Nanobody CDR1 and CDR3 substitutions against a Rothia tetratricopeptide repeat protein

A tyrosine on one of the target's helices stands out at this site: a broad aromatic ring with a polar tip, set among small alanines and glycines. The target is a tetratricopeptide repeat protein from Rothia, and the sequence used here may be a single domain of it. The binder is a nanobody. Every structure and every outcome below is computed, and none has been tested by experiment.

Target sequence: MTEPNKPLEQMTAQERLDLGISYLGESRFDKAIGALSSIRREEADPETYAQAQLNLGAAYYAQSELDQSIEALSSIRREEADPETYADAQFNLGAAYAKSGKREQS

Starting nanobody sequence: QVQLVESGGGLVQPRGSLRLSCAASGFIFDFIRFSWYRQAPGKEREMVSTIDTLDGRTNYSDSVKGRFTISRDNAKNTVYLHMNSLKPEDTAVYYCNAKVGGLDPWGQGTQVTVSS

Backbone model:
């Protein structure tokens, strides 16, 4: 189980990203959201921020917080992300919309 | 919690057939891409087949094209790998993998052994 040895405030954006992804793999979604949401666009490489938003969207999706998932995934800009990261974001965005639509139709 | 469980492996004769199953839980419609991989002793893990959940598009490695078929049953949240015309070279541990955003869970694997 992932246990960081220093506070988030002392971590780089990349370290926070790695921590958040580790929490996701352990299904610790609240902790994942905390680490990933602390990464600011202006303080990270564009791709690091894109991956943070991609994984933040996955964490929100796992908690059925679909509006927040869509917001995170939609924030990823094509010019800021590697092609694979952007493609993954678009696929996940489609899944989030589909789940939201199914819940609204009943 | 996302979990993937492979089953259906076993010992089979050459030119035989086998169906692998991958049952997913916690993951009813989160699959973007579902994949089968395999790893033979002393070799790197290699992609065998993929299926994209949104449009149903499939892909196959050259080594299995025409012999293996990937399919899914959304009602059972299960993906299958139908393996025909099996060869000793297909002997490997077969793994299923699902990709949803940054999540990339793997199953524990199921052994397929094609006798010589």
């Amino acid at each position: 189980m992932t246990e960081p040895n220093k506070p988030l405030e002392q971590m780089t954006a990349q370290e926070r990203l790695d921590l958040g992804i580790s929490y996701l793999g352990e299904s610790r979604f609240d902790k994942a959201i905390g680490a990933l949401s602390s990464i600011r666009r202006e303080e990270a490489d564009p791709e690091t921020y894109a991956q943070a938003q991609l994984n933040l969207g996955a964490a929100y999706y796992a908690q059925s917080e679909l509006d927040q998932s869509i917001e995170a995934l939609s924030s990823i800009r094509r010019e800021e992300a590697d092609p694979e990261t952007y493609a993954d974001a678009q696929f996940n965005l489609g899944a989030a919309y589909a789940k939201s639509g199914k819940r609204e139709q009943s | 919690q996302v979990q993937l469980v492979e089953s259906g492996g076993g010992l089979v004769q050459p030119r035989g057939s086998l169906r692998l199953s991958c049952a997913a839980s916690g993951f009813i419609f989160d699959f973007i891409r579902f994949s089968w991989y395999r790893q033979a002793p002393g070799k790197e893990r290699e992609m065998v087949s993929t299926i994209d959940t949104l449009d149903g598009r499939t892909n196959y490695s050259d080594s299995v094209k025409g012999r293996f078929t990937i399919s899914r049953d959304n009602a059972k949240n299960t993906v299958y790998l139908h393996m025909n015309s099996l060869k000793p070279e297909d002997t490997a541990v077969y793994y299923c993998n699902a990709k949803v955003g940054g999540l990339d869970p793997w199953g524990q694997g199921t052994q397929v052994t094609v006798s010589s």

Residues are numbered sequentially along each chain, so the nanobody numbers may differ from antibody schemes. The tyrosine is Tyr61 of the target. Near it lie Ala58 and Ala62, and the same face also offers acidic residues (Glu84, Asp88), a lysine (Lys99) and a phenylalanine (Phe91). The starting nanobody has no reliable predicted placement on this surface. Each step tests one substitution on the working design, meaning the best design so far.

Step 1. Tyrosine in place of Phe29, in CDR1, is predicted to improve binding. With phenylalanine there is no dependable pose to describe. With tyrosine, the side chain hydrogen-bonds to the backbone of target Ala58 and rests against Ala58, Tyr61 and Asn92. A likely reason is that tyrosine keeps the aromatic ring and adds a hydroxyl, which gives it a polar partner as well as a greasy one. Tyr29 joins the working design.

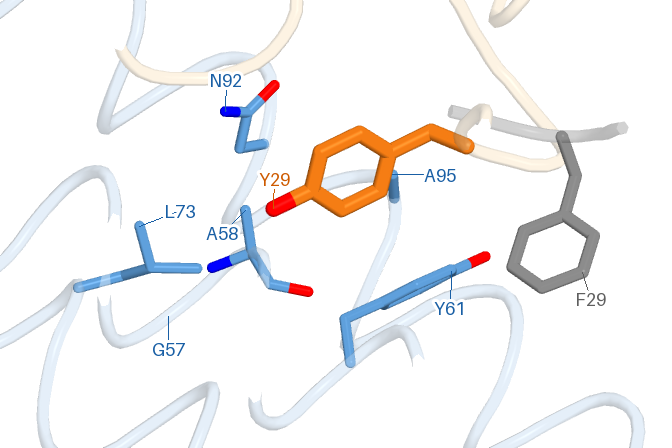
Close-up of tyrosine in place of Phe29, with the old side chain in gray, the new one in orange and target residues Gly57, Ala58, Tyr61, Leu73, Asn92 and Ala95 in blue; the old binder is laid onto the new pose. Throughout, dashed lines are the polar contacts of just the one model drawn; some don't hold up in repeat predictions, and the text doesn't count them.

Step 2. Looked at leucine in place of Asp30 today. Predicted call: greatly reduces binding. In the working design, Asp30 of CDR1 forms a salt bridge with target Lys99 and hydrogen-bonds to Tyr61 through both its side chain and its backbone. With leucine, no trustworthy pose remains. Leucine is uncharged and nonpolar, so it cannot replace the salt bridge or the side-chain hydrogen bond, and that probably accounts for much of the loss. Asp30 stays.

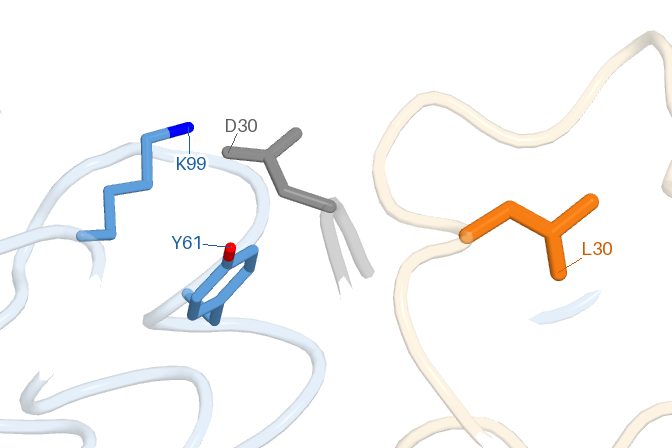
Close-up of leucine in place of Asp30, with target residues Tyr61 and Lys99; the variant is laid onto the earlier design's pose.

Step 3. In the event of tyrosine in place of Arg33, predicted affinity for the target will probably decrease, and by a large margin. Arg33, also in CDR1, pairs its positive charge with target Asp88 and lies against the ring of Phe91. Once it is tyrosine, the model no longer settles on a pose. Tyrosine could still offer a ring to Phe91, but it has no positive charge for Asp88, which may be the more important loss. Arg33 stays.

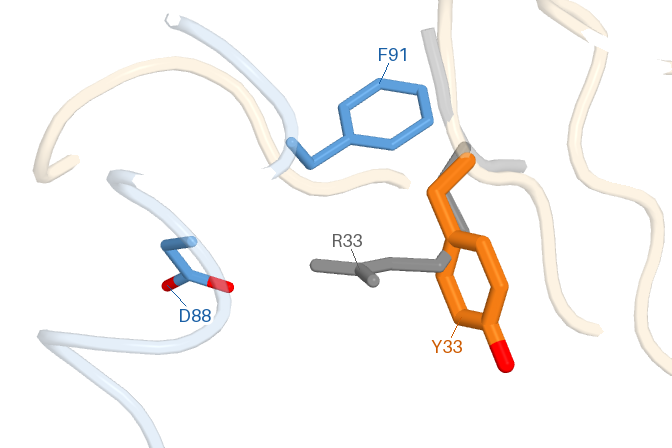
Close-up of tyrosine in place of Arg33, with target residues Asp88 and Phe91.

Step 4. If this binder is edited by proline in place of Ile28, it is expected to bind the target far more strongly. Ile28 of CDR1 has no lasting contact with the target, whereas Pro28 sits against Tyr61 and Ala62. Changes appear nearby too. The backbones of Gln1 and Gly26 now hydrogen-bond to target Ser27, and Val2 rests on Gly25, while Tyr29 gives up its contact with Tyr61. Both side chains are nonpolar, so greasiness alone does not explain the gain; proline's stiffer backbone may help hold the loop in a useful shape. Pro28 joins Tyr29 in the working design.

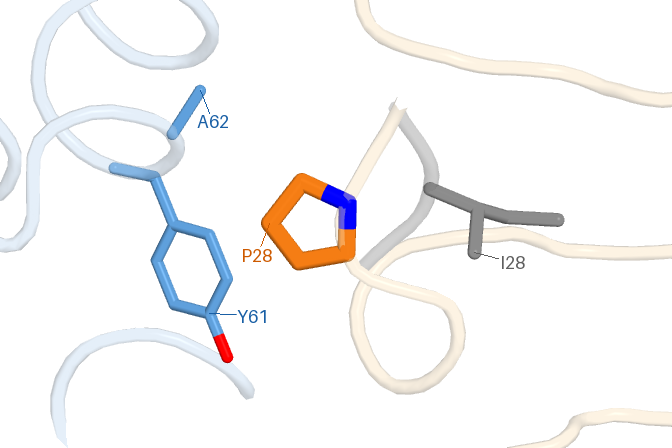
Close-up of proline in place of Ile28, with target residues Tyr61 and Ala62.

Step 5. Proline in place of Gly26 is predicted to weaken binding severely. Gly26 lies at the start of CDR1, where its backbone hydrogen-bonds to target Ser27. With proline there, the confident placement is lost. Glycine is the smallest and most flexible residue, and proline is bulkier and much more rigid, so the chain may be unable to follow the same path. Gly26 stays.

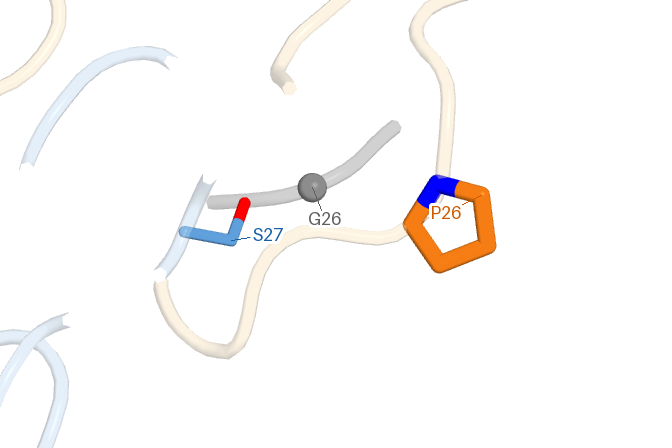
Close-up of proline in place of Gly26, with target residue Ser27; the variant is laid onto the earlier design's pose.

Step 6. Looked at aspartate in place of Pro28 today. Predicted call: greatly reduces binding. Pro28 rests on target Tyr61 and Ala62, and Asp28 makes no stable contact of its own. The disturbance spreads: Phe27 leaves Ala58, Asp30 loses its salt bridge with Lys99, and Arg33 comes away from Phe91, though Phe31 now reaches Phe91. A charged side chain is a poor substitute for a nonpolar one against an alanine, which may be part of the cause. Pro28 stays.

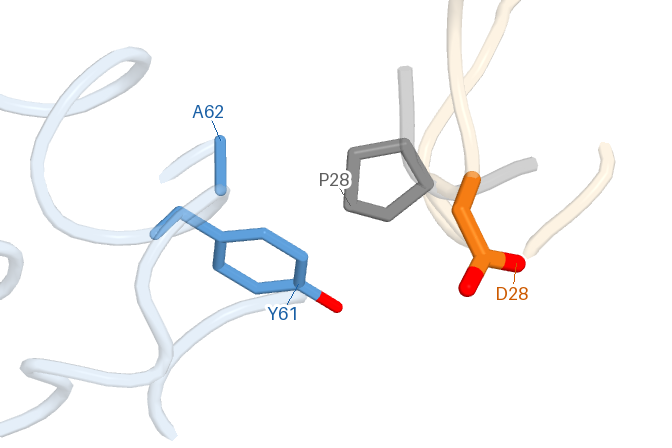
Close-up of aspartate in place of Pro28, with target residues Tyr61 and Ala62.

Step 7. In the event of threonine in place of Pro28, predicted affinity for the target will probably decrease, again by a large margin. The proline's contacts with target Tyr61 and Ala62 are the ones at stake, and with threonine no pose can be relied on. Threonine is uncharged, so charge cannot be the whole story at this position. It is more polar than proline and lacks the ring that stiffens the backbone, and either difference could matter. Pro28 stays.

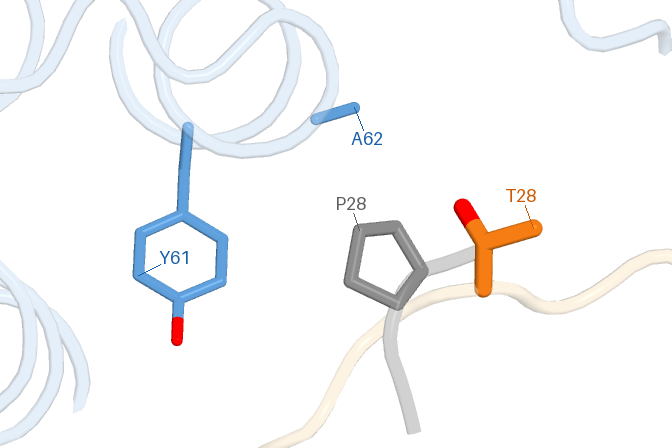
Close-up of threonine in place of Pro28, with target residues Tyr61 and Ala62.

Step 8. If this binder is edited by threonine in place of Gly101, it is expected to bind the target less strongly. Gly101 is in CDR3 and only grazes target Leu54, Asn55, Ala58 and Asn92. Thr101 does more locally, resting on Leu54 and hydrogen-bonding to Asn55. Elsewhere, Asp30 loses its hydrogen bond to Tyr61, and Phe31 moves from Ala58 and Tyr61 to Ala98 and Lys99, while Phe27 picks up Tyr61. The added bulk may push the neighboring CDR1 contacts out of place, at a higher cost than the new contacts repay. Gly101 stays.

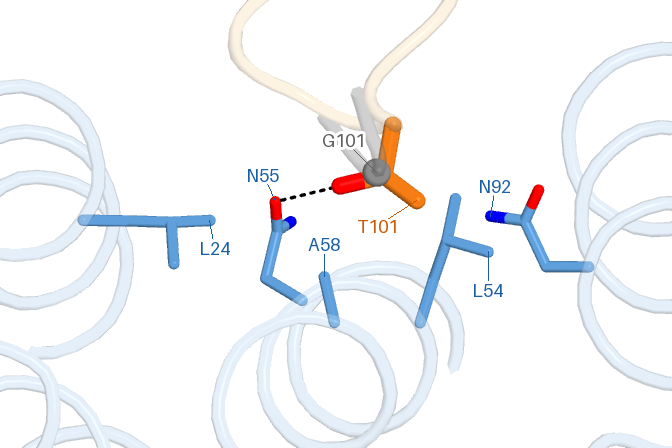
Close-up of threonine in place of Gly101, with target residues Leu24, Leu54, Asn55, Ala58 and Asn92.

Step 9. Methionine in place of Ile32 is predicted to improve binding. This CDR1 residue has no lasting contact with the target as isoleucine, and none as methionine. Both side chains are nonpolar, and no other contact is seen to change. The contacts therefore do not explain the gain; an effect within the nanobody itself is possible but not shown. Met32 joins Tyr29 and Pro28 in the working design.

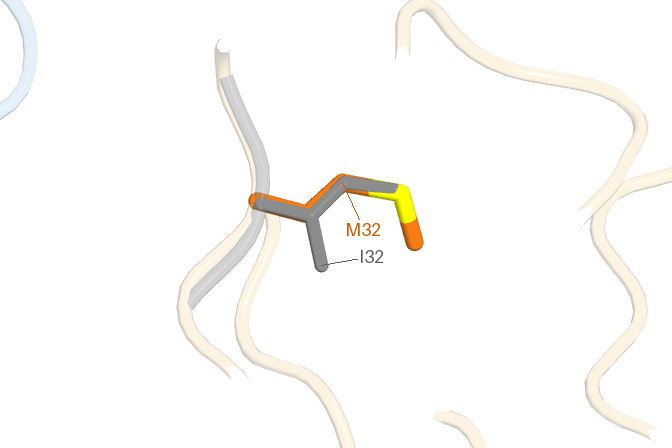
Close-up of methionine in place of Ile32, where no target residue is close enough to be drawn.

Step 10. Looked at threonine in place of Pro28 today, this time with Met32 present. Predicted call: reduces binding. Pro28 touches both target Tyr61 and Ala62, while Thr28 keeps Tyr61 and lets go of Ala62. Unlike in step 7, the threonine version now has a pose that can be described, and the predicted loss is plain rather than large. Threonine's smaller nonpolar surface may explain the missing alanine contact. Pro28 stays.

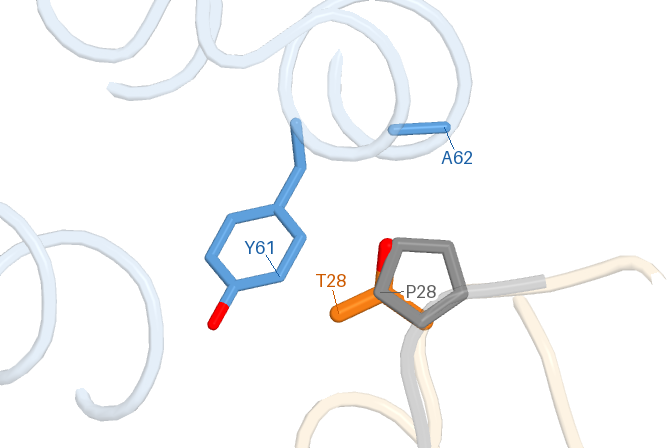
Close-up of threonine in place of Pro28, with target residues Tyr61 and Ala62.

Step 11. In the event of phenylalanine in place of Asp30, predicted affinity for the target will probably decrease by a large margin. Asp30 still holds its salt bridge with target Lys99, and it both hydrogen-bonds to Tyr61 and lies against it. With phenylalanine the model finds no dependable pose. A large aromatic ring could in principle suit Tyr61, but it carries no negative charge for Lys99, the same shortfall that leucine has in step 2. Asp30 stays.

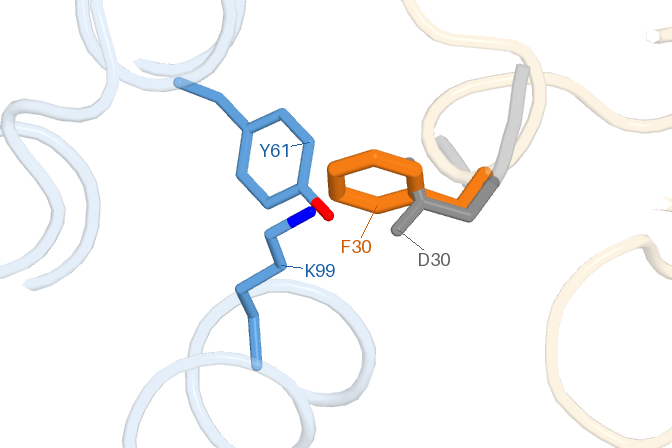
Close-up of phenylalanine in place of Asp30, with target residues Tyr61 and Lys99; the variant is laid onto the earlier design's pose.

Step 12. If this binder is edited by tyrosine in place of Leu103, it is expected to bind the target about as strongly. Leu103 in CDR3 rests on target Leu24 and Gly25. Tyr103 keeps Gly25 and exchanges Leu24 for Ile21, while Asp30 loses its packing against Tyr61. Both residues offer nonpolar surface to a nonpolar patch, which may be why the exchange comes out nearly even. With no clear gain, the substitution is not carried forward, and Leu103 stays.

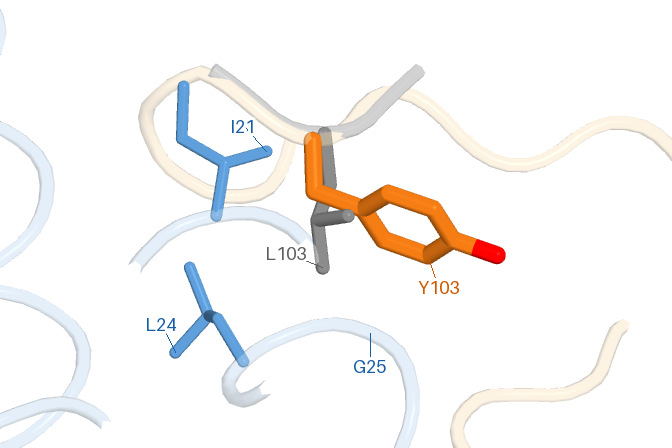
Close-up of tyrosine in place of Leu103, with target residues Ile21, Leu24 and Gly25.

Step 13. Arginine in place of Gly26 is predicted to weaken binding severely. The backbone hydrogen bond to target Ser27 survives the change, so its loss cannot be the reason. What disappears lies elsewhere: the backbone pairing of Gln1 with Glu26, the salt bridge of Asp30 with Lys99, and the packing of Arg33 on Asp88. A long, charged side chain where there was none may disturb how the nanobody sits. Gly26 stays.

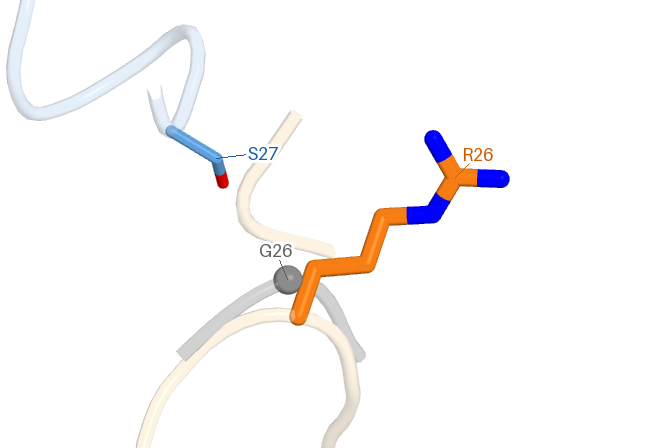
Close-up of arginine in place of Gly26, with target residue Ser27.

Step 14. Looked at leucine in place of Gly101 today. Predicted call: greatly reduces binding. Gly101 lies close to target Leu54, Asn55 and Asn92 with little real contact, whereas Leu101 rests firmly on Leu54 and Ala58. Phe27 also gains Leu24 and Leu103 gains Ile21. Against that, Phe27 leaves Ala62, Asp30 loses its salt bridge with Lys99, and Arg33 no longer packs on Asp88. As with threonine in step 8, bulk here may buy local contact at the expense of the charged pairings. Gly101 stays.

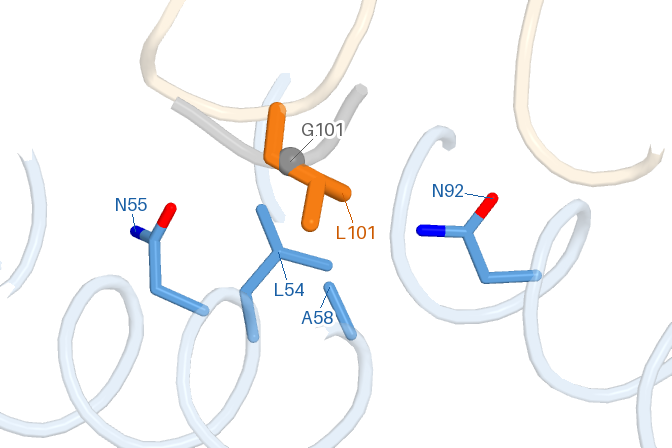
Close-up of leucine in place of Gly101, with target residues Leu54, Asn55, Ala58 and Asn92.

Step 15. In the event of aspartate in place of Pro28, now with Met32 present, predicted affinity for the target will probably decrease by a large margin. Pro28 covers target Tyr61 and Ala62. Asp28 stays against Tyr61 and forms a salt bridge with Lys99, but it drops Ala62. Asp30 then loses both its hydrogen bond to Tyr61 and its packing there, and Gln1 loses its backbone pairing with Glu26. The new salt bridge evidently does not compensate in the prediction, perhaps because a second acid crowds the place Asp30 already fills. Pro28 stays.

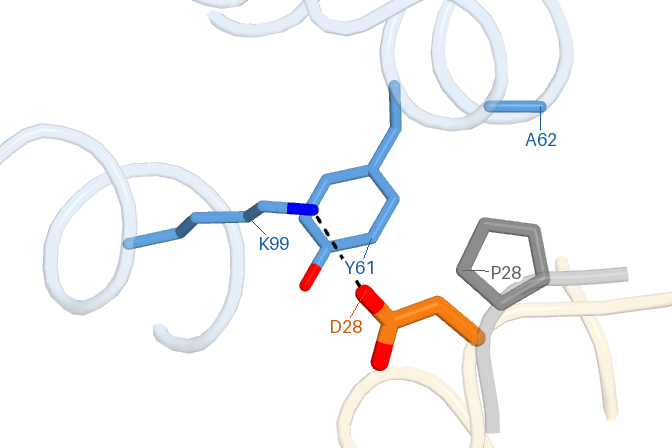
Close-up of aspartate in place of Pro28, with target residues Tyr61, Ala62 and Lys99.

Step 16. If this binder is edited by proline in place of Asp30, it is expected to bind the target far less strongly. Asp30 gives up its salt bridge with target Lys99 and its hydrogen bond to Tyr61. Pro30 instead packs on Tyr61, Phe91 and Ala95, and the whole pose shifts. Tyr29 gains Ala58, but Gln1 loses its backbone pairing with Glu26, Gly26 its hydrogen bond to Ser27, and Phe27 its contact with Phe29 of the target. Added nonpolar contact does not seem to make up for the missing negative charge. Asp30 stays.

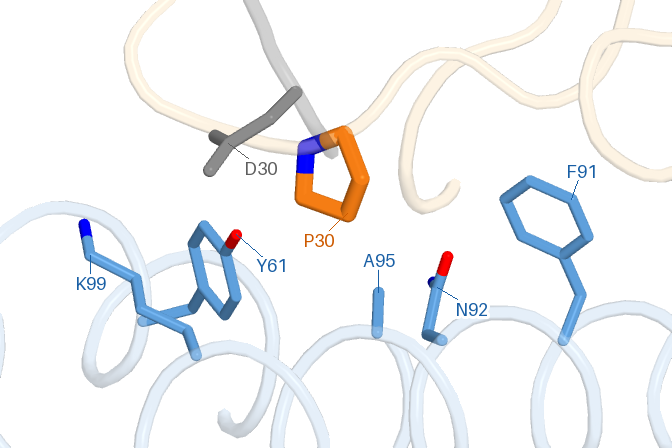
Close-up of proline in place of Asp30, with target residues Tyr61, Phe91, Asn92, Ala95 and Lys99.

Step 17. Alanine in place of Gly101 is predicted to have almost no effect on binding. Gly101 skims target Leu54, Asn55 and Asn92, and Ala101 settles against Leu54 and Asn55. No other contact is seen to change. Alanine adds only a methyl group, which may be small enough to fit without disturbing CDR1, unlike threonine or leucine. The substitution brings no clear gain, so Gly101 stays.

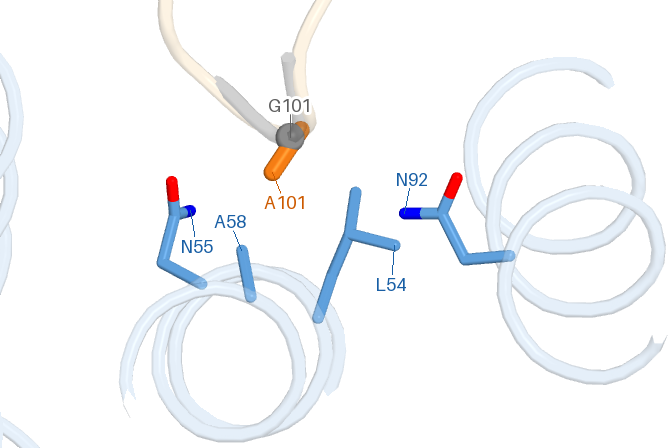
Close-up of alanine in place of Gly101, with target residues Leu54, Asn55, Ala58 and Asn92.

The best design overall is the one reached at step 9, which carries Tyr29, Pro28 and Met32. It is predicted to bind far better than the starting nanobody, and its modelled pose is a confident one.

Final nanobody sequence: QVQLVESGGGLVQPRGSLRLSCAASGFPYDFMRFSWYRQAPGKEREMVSTIDTLDGRTNYSDSVKGRFTISRDNAKNTVYLHMNSLKPEDTAVYYCNAKVGGLDPWGQGTQVTVSS

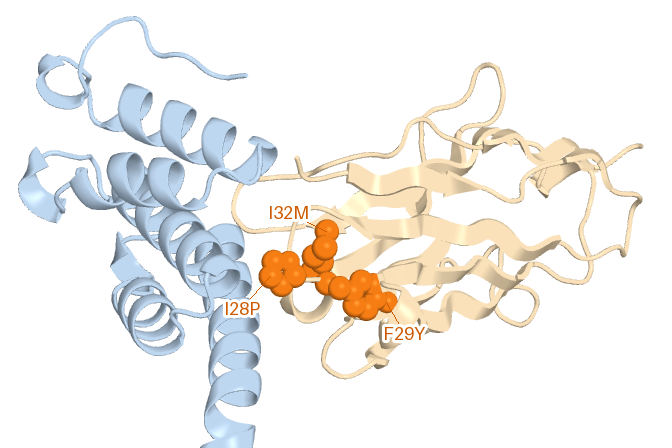
The whole final complex, with the target in pale blue, the binder in pale orange and the side chains that differ from the start as orange spheres.

What this target wants from a binder, as far as the predictions go, is a CDR1 loop that combines nonpolar contact with well-placed charge. The clearest demands are at Asp30 and Arg33. Position 30 favors a negative charge facing target Lys99 and Tyr61: leucine, phenylalanine and proline all fare far worse. Position 33 favors a positive charge facing Asp88, beside Phe91, though only tyrosine was tried in its place.

Position 28 favors proline, which covers Tyr61 and Ala62. Isoleucine, threonine and aspartate all do worse, so being nonpolar is not enough, and a new salt bridge is no remedy. Position 29 favors tyrosine over phenylalanine, the only comparison made there. Methionine at position 32 also helps in the prediction, for reasons the contacts leave open.

Other residues support the interface without having been tested. Phe27 and Phe31 lay aromatic rings over the alanine-rich surface around Tyr61, and Gln1 and Val2 hold the target's Gly25 to Ser27 stretch, largely through their backbones. In CDR3, Lys99 of the nanobody forms salt bridges with target Glu84 and Asp88.

The predictions also favor keeping some places small. Gly26 tolerates neither proline nor arginine. Gly101 accepts alanine, but threonine weakens binding and leucine weakens it more, even though both add contacts of their own. Position 103 is more forgiving, with leucine and tyrosine about equal. The broader lesson is to judge a substitution by what it does to the whole interface: here, a new local contact often comes with the loss of a more valuable one elsewhere.